Side-chain changes in a minibinder against a YlbF family regulator

The target was a YlbF family regulator from an Anaerolineae bacterium, possibly a single domain of the protein. Its site was a largely helical, nonpolar surface formed by segments from both ends of the chain.

Target sequence: MYIFMGDHIEESIATKENTKDVFRAGRALGEVLVDTPIYQEFLSALKAINSDPEIQRIAAQMRSHQSALQMGIDGQKHQDELNRLQAELEALPIVQDYRQAEMKALDLFRSLDDFISQAIGFPFAHNAHRSGCSCGG

Starting binder, 79 residues: MSEEESESGLSSEERLRLAMMRLSVSLMKIMTAFDEILEKIMKKGGPGDEEKEQIEQEKEMVVMLAYMSFRDFLRQHIQ

Predicted starting complex, target first:
């Protein structure tokens, strides 16, 4: 980062040092957030659904039906099975646990964004805040 | 009682709030510096819309870099 006014060398040096402090503070915020129970519960839930054999089985069946639909084979029957499998997936307690943990993590990110944005008078998570979603961090 | 070597005895919520405040203070210092530079430029009666726009872009860049520094750490733990 640099300032375009050359006769402000002292201000440019101070701004450069302040930028280093901003990078450090941003990283430190991430480190603290990861250690929160809410974020840790989200990571645990994410790992659980990614390794759950029942979810993997359902997902494989859904991919098979999606392929059949793309080939134009028995379209209504495959669409009916996709709808059933999706409902089965969403009914799994492990998926419901993930949705709850995800919602709590998103609420935490929104609160963090609101706090910092209000404190500095400038949008902090500009893209995530405008999209209304900060999933995935 | 003693807990960790730094910020020990603070709850997770208190540590998060402190980290948010520290980042906010760091960003506010830069925002103030940019505003002071813009005020000096405006006092000379010279700058048009380009200098004002460049200063706003610099503010957005610093905030985005702060956000990305925070988010890149989190992304490493998700993927």

The binder's second and third helices lay against target residues from E11 to Y39 and from L108 to A125. Each step changed the parent, meaning the best design up to that point. All structures and binding outcomes were predictions, with no experimental measurements behind them.

Step 1. L16→S and A19→V in helix 2 were combined with R75→Q in helix 3. L16 had touched target V32, L33 and L108, A19 had touched target L29 and V32, and R75 had no steady partner. The predicted effect on binding was a large reduction, and the starting design was kept. The variant could not be placed reliably. A small polar serine may have left the nonpolar patch uncovered, or valine may have crowded it.

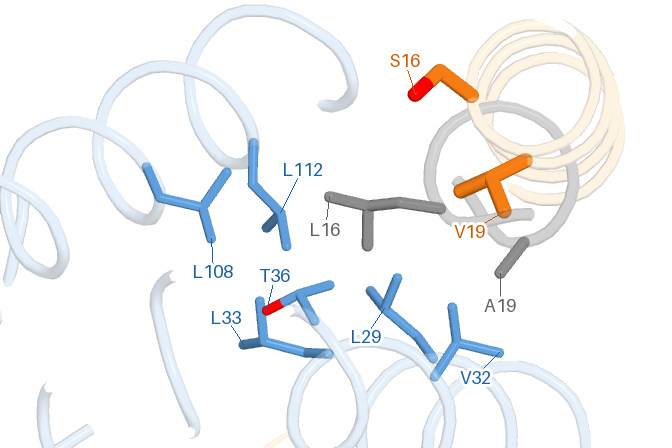
L16→S and A19→V on the parent's pose, with old side chains gray, new ones orange and target residues, including L29, V32 and L108, blue. Each close-up shows one of several predicted models, with close polar atoms joined by dashes; the text counts only contacts that most of the models share.

Step 2. The changes were M20→F, I30→M and F73→R. On the target, M20 had contacted L112, F115 and I116; I30 had met N18 and V22; and F73 had covered G30, E31 and V34. The computed binding call was essentially no change, and the parent stayed. F20 added target L29, while M30 traded target V22 for T15. R73 formed a salt bridge with target E31 but approached the positive target R27, so attraction and repulsion may have offset each other.

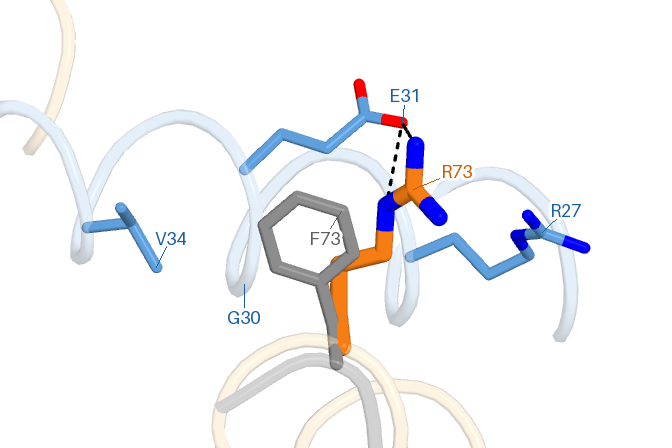
F73→R beside target R27, G30, E31 and V34.

Step 3. Helix 3 received V63→F, F70→L and F73→L. V63 had rested on target F122 and F124, F70 had spanned target G26, L29, G30, L33, L112 and F124, and F73 had reached target V34. Predicted binding strength was far lower than for the parent. L70 retained only target L29, F63 exchanged target F124 for I120, and L73 lost target V34. Glycines leave a flat opening on a helix that suits a ring, so losing the ring at 70 plausibly contributed.

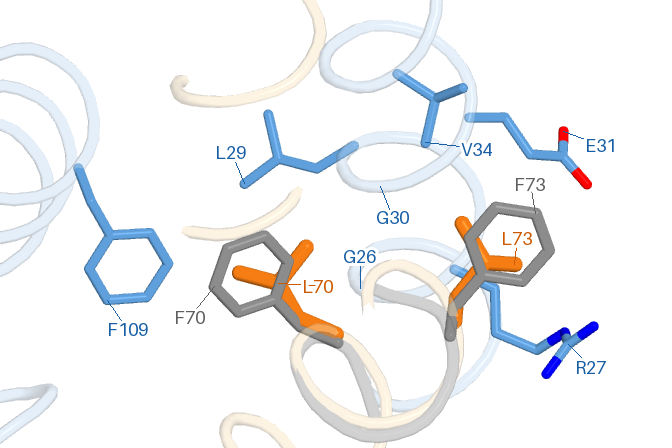
F70→L and F73→L near target G26, L29, G30 and V34.

Step 4. S26→A and L27→A accompanied F73→Y. Both helix 2 residues had touched target V22, L27 also reaching target I120, while F73 had lain over target G30, E31 and V34. These changes were expected to weaken the complex greatly. The binder shifted, bringing A26 to target L29 and V32 and A27 to target F115 and I116, and pulling binder L16 from its partners. Y73 kept the old contacts, which pointed to the shortened helix 2 side chains as the likelier cause.

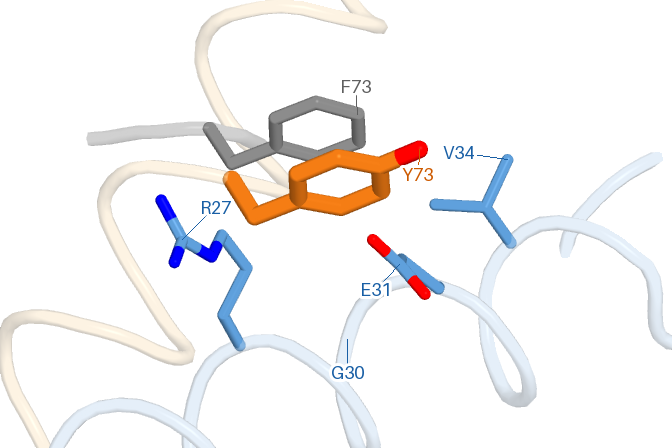
F73→Y with target R27, G30, E31 and V34.

Step 5. This step made A19→L, K29→A and I78→H. A19 had sat against target L29 and V32, K29 had no regular contact, and I78 had only grazed the area around target Y39 and L46. With these changes, modelled binding was much poorer. No dependable pose emerged. Leucine may have been too bulky for the space at 19, although its effect was not isolated.

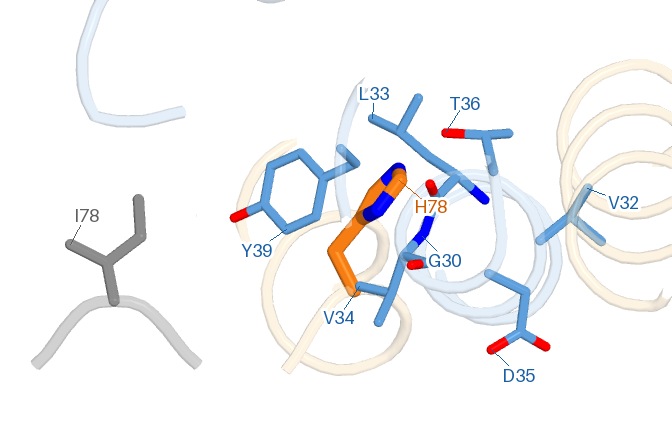
I78→H overlaid on the parent's pose, near target L33, V34 and Y39.

Step 6. S2→G, E60→K and H77→Q were introduced together. S2, in a loop, had no steady partner, whereas in helix 3 E60 had touched target F122 and H77 target V34. The changes left the binder's predicted hold tighter, and the variant became the parent. K60 and Q77 kept the same partners and G2 gained none, so the contacts did not explain the gain.

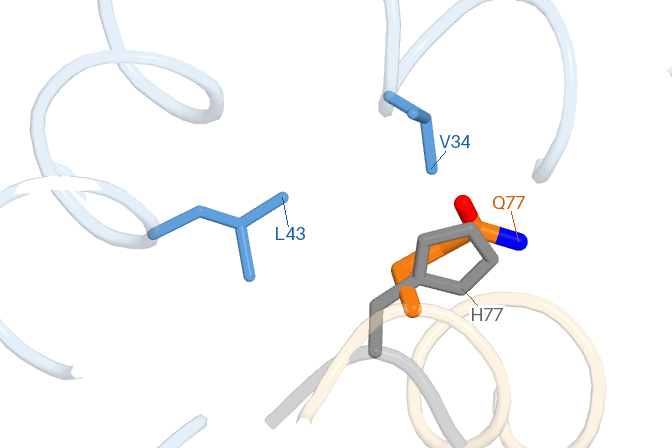
H77→Q beside target V34 and L43.

Step 7. The changes were L16→M, E56→L and R75→L. L16 had nestled against target V32, L33 and L108, E56 had brushed target F122, and R75 had made no lasting contact. Judged against the parent, the computed effect on binding was a large reduction. The binder's position became uncertain. Flexible methionine may have fitted the patch less well than branched leucine, but the removal of two charged residues could also have mattered.

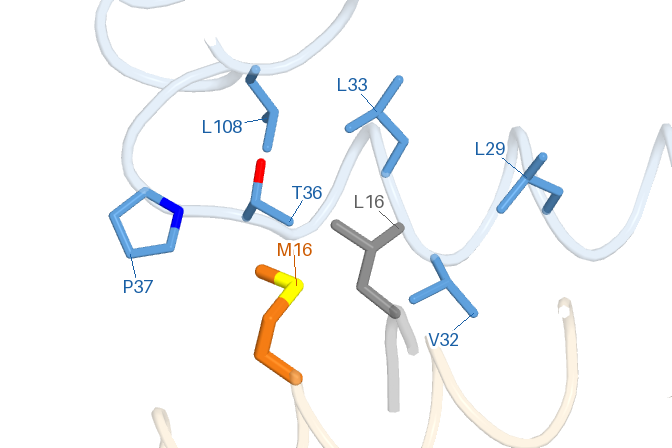
L16→M superposed on the parent's pose, with target V32, L33 and L108.

Step 8. M20→V, V63→E and L74→A each altered a nonpolar contact. On the target, M20 had met L112 and F115; V63 had met F122 and F124; and L74 had met G30, L33, Y39 and F109. The predicted binding call was a large loss. No reliable complex was obtained. Placing a carboxylate against two phenylalanines was probably costly, and the smaller residues at 20 and 74 may have left gaps.

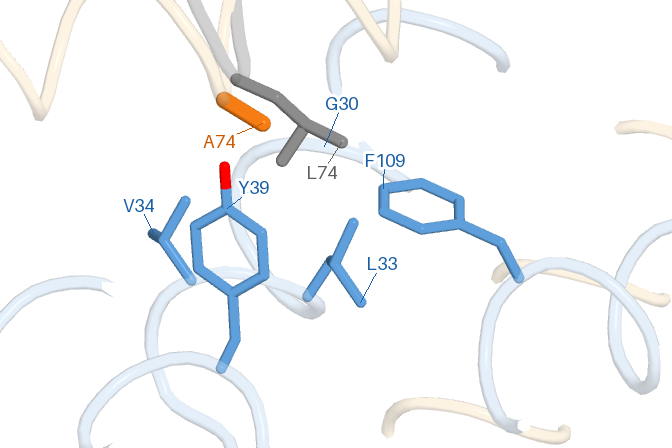
L74→A among target G30, L33, V34, Y39 and F109.

Step 9. M20→F was combined with F34→L and K59→L. M20 had touched target L112 and F115, K59 had lain against target F122, and F34 had no consistent partner. Computed binding strength fell far below the parent's, and the pose was unresolved. Because F20 had been tolerated in step 2, the other changes, or their combination in this parent, seemed the likelier source.

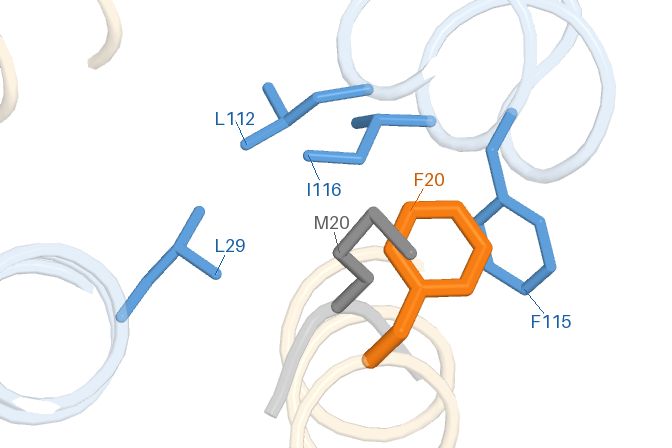
M20→F laid onto the parent's pose, facing target L29, L112, F115 and I116.

Step 10. L23→H and F70→M replaced two residues that converged on target G26. L23 had also touched target A25 and F124, and F70 target L29, G30, L33, F109 and L112. The pair was expected to weaken the complex severely. The model gave no trustworthy placement. A polar group at 23 and the absence of a ring at 70 could each have disturbed this nonpolar centre.

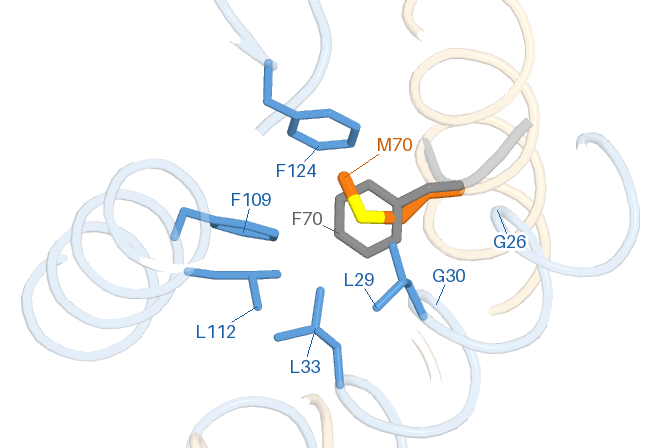
F70→M amid target G26, L29, G30, L33 and F109.

Step 11. The changes were S24→T, F34→I and F73→Y. S24 had skimmed target F115, I116, A119 and I120, F34 had no steady contact, and F73 had covered target R27, G30, E31 and V34. With these changes, binding was predicted to be comparable, and the parent was retained. T24 settled against target A119 and I120, presumably through its extra methyl group. Y73 kept the same partners, suggesting that its hydroxyl added little.

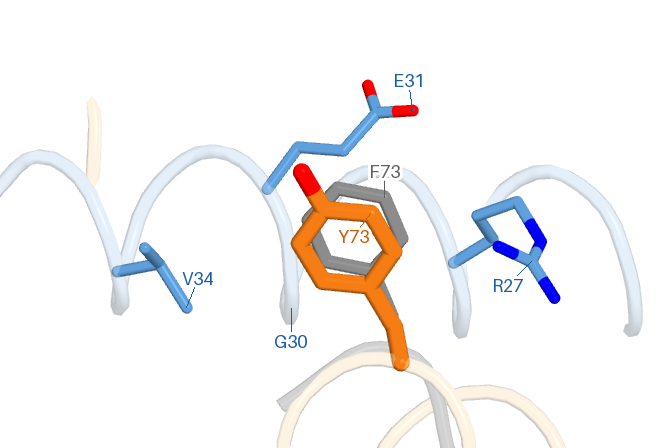
F73→Y against target R27, G30, E31 and V34.

Step 12. M64→R and L74→V were made in helix 3. M64 had no regular partner, while L74 had contacted target G30, L33, Y39 and F109. The pair left the modelled hold on the target tighter, and both changes were carried forward. V74 gave up target F109 but gained target V34 and a backbone hydrogen bond to target Y39. Binder L65 reached target T19, and binder Q77 reached target Y39. The shorter valine may have let the helix seat more closely, though R64, still without a steady contact, could have helped indirectly.

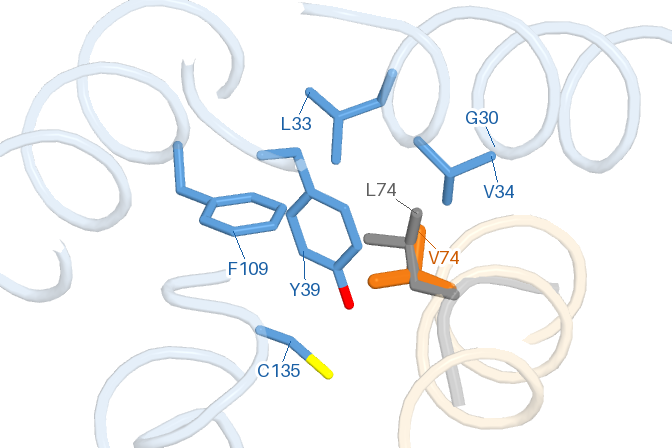
L74→V with target G30, L33, V34, Y39 and F109.

Step 13. Helix 2 received I30→L, D35→F and I37→A. I30 had touched target N18 and V22, I37 had touched target E11, and D35 had no stable partner. The predicted effect on binding was a large reduction. Without a credible pose, the cause remained unclear. Lost packing at 37 or an exposed phenylalanine in place of a charge might have contributed.

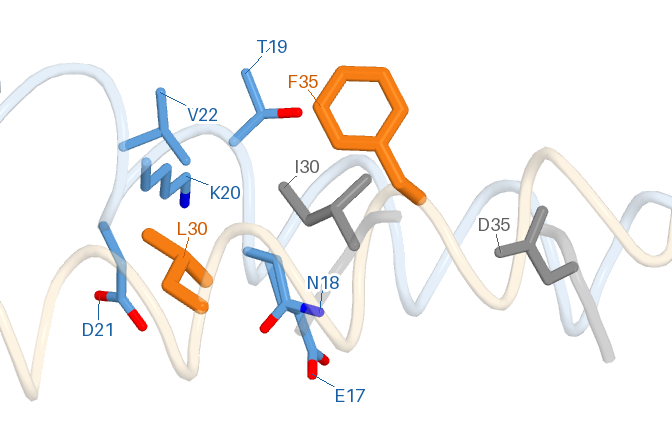
I30→L and D35→F on the parent's pose, near target N18, D21 and V22.

Step 14. A19→S, E39→K and I78→R came together. A19 had faced target L29 and V32, I78 had touched target L46, and E39 had no persistent contact. The computed binding call was a large loss, and the binder found no well-defined position. Serine's hydroxyl may have suited the close, nonpolar space at 19 poorly, although the two charge changes could not be excluded.

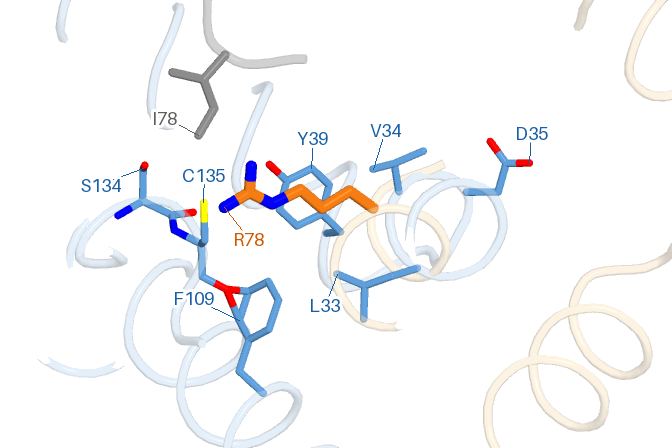
I78→R overlaid on the parent's pose, with target V34, Y39 and C135.

Step 15. R75→L and I78→R altered the end of helix 3, where R75 had rested on target C135 and I78 on target L46. Predicted binding strength was lower than for the parent. L75 made no steady contact, and R78 lay against target L43 and L46. Binder V74 lost target V34, and binder Q77 lost target Y39. Moving the charge toward two leucines may have unseated this end of the helix.

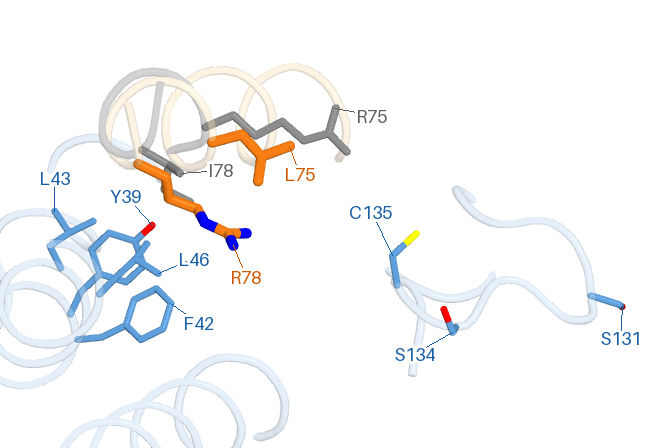
I78→R and R75→L near target Y39, L43, L46 and C135.

Step 16. The changes were L27→V, F70→H and F73→I. L27 had bridged target V22 and I120, F70 had filled the area around target G26 and G30, and F73 had stretched from target R27 to V34. They were expected to leave the complex about as stable, and the parent stayed. V27 kept both partners, whereas I73 lost target V34. H70 touched target G26, L29 and F124, with a backbone-to-backbone hydrogen bond to that glycine, while binder S69 lost its hydrogen bonds to the target backbone. Histidine's flat ring may have partly substituted for phenylalanine's.

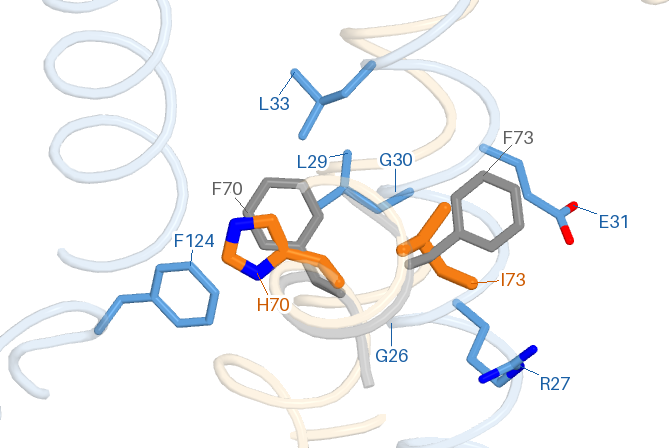
F70→H and F73→I beside target G26, L29, G30, E31 and F124.

Step 17. L27→A was paired with M31→I. L27 had contacted target V22 and I120, and M31 target F122. With this pair, binding was predicted to be poorer. The binder slid, placing A27 on target F115 and I116 and I31 on target F115, A119 and I120, while binder L16 left target V32 and L33. The resemblance to step 4 suggested that alanine at 27 was too short to keep helix 2 in register.

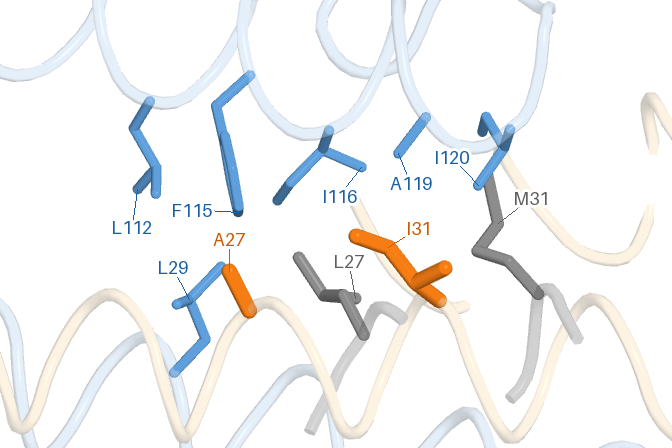
L27→A and M31→I near target F115, I116, A119 and I120, with the parent laid onto the variant's pose.

Step 18. L16→M was combined with V63→T. L16 had touched target V32 and L33, and V63 target F122 and F124. The changes left the predicted hold much looser, with no reliable pose. Threonine matched valine's shape but would have brought a hydroxyl to an aromatic patch. Methionine at 16 had also accompanied the loss in step 7, so either change could have been responsible.

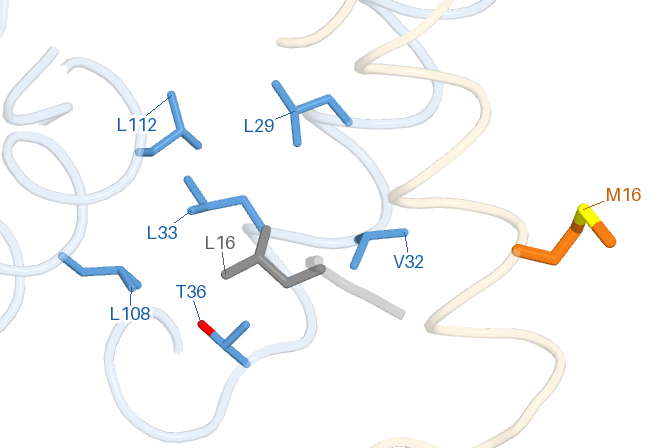
L16→M laid onto the parent's pose, near target L29, V32, L33 and L108.

The best design was the variant from step 12, which carried S2→G, E60→K, M64→R, L74→V and H77→Q. Its predicted binding was far better than that of the starting design, and its interface was modelled with confidence.

Final sequence: MGEEESESGLSSEERLRLAMMRLSVSLMKIMTAFDEILEKIMKKGGPGDEEKEQIEQEKKMVVRLAYMSFRDFVRQQIQ

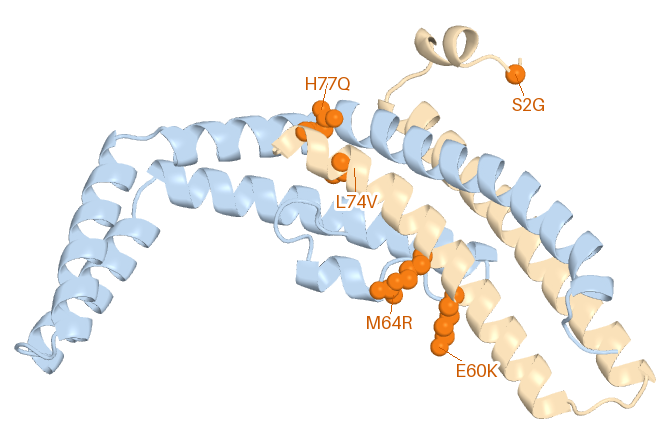
The final complex, with the target pale blue, the binder pale orange and side chains that differ from the start shown as orange spheres.

The predictions favored a continuous nonpolar face across two binder helices, although every step combined changes and single-position preferences remained inferences. On helix 2, they favored leucine at 16 against target V32 and L33, alanine at 19 against target L29 and V32, a large nonpolar residue at 20 near target L112 and F115, and leucine at 23. Position 27 appeared to need leucine or valine to bridge target V22 and I120.

On helix 3, they favored valine at 63 against target F122 and F124, a flat ring at 70 beside target G26, and compact valine at 74 near target V34 and Y39. Binder K60, R64 and Q77 accompanied the predicted gains, while position 73 accepted arginine, tyrosine or isoleucine. The predictions argued against replacing binder L16 or A19, shortening 27 to alanine, putting polar groups at 23 or 63, removing the ring at 70, or moving arginine from 75 to 78.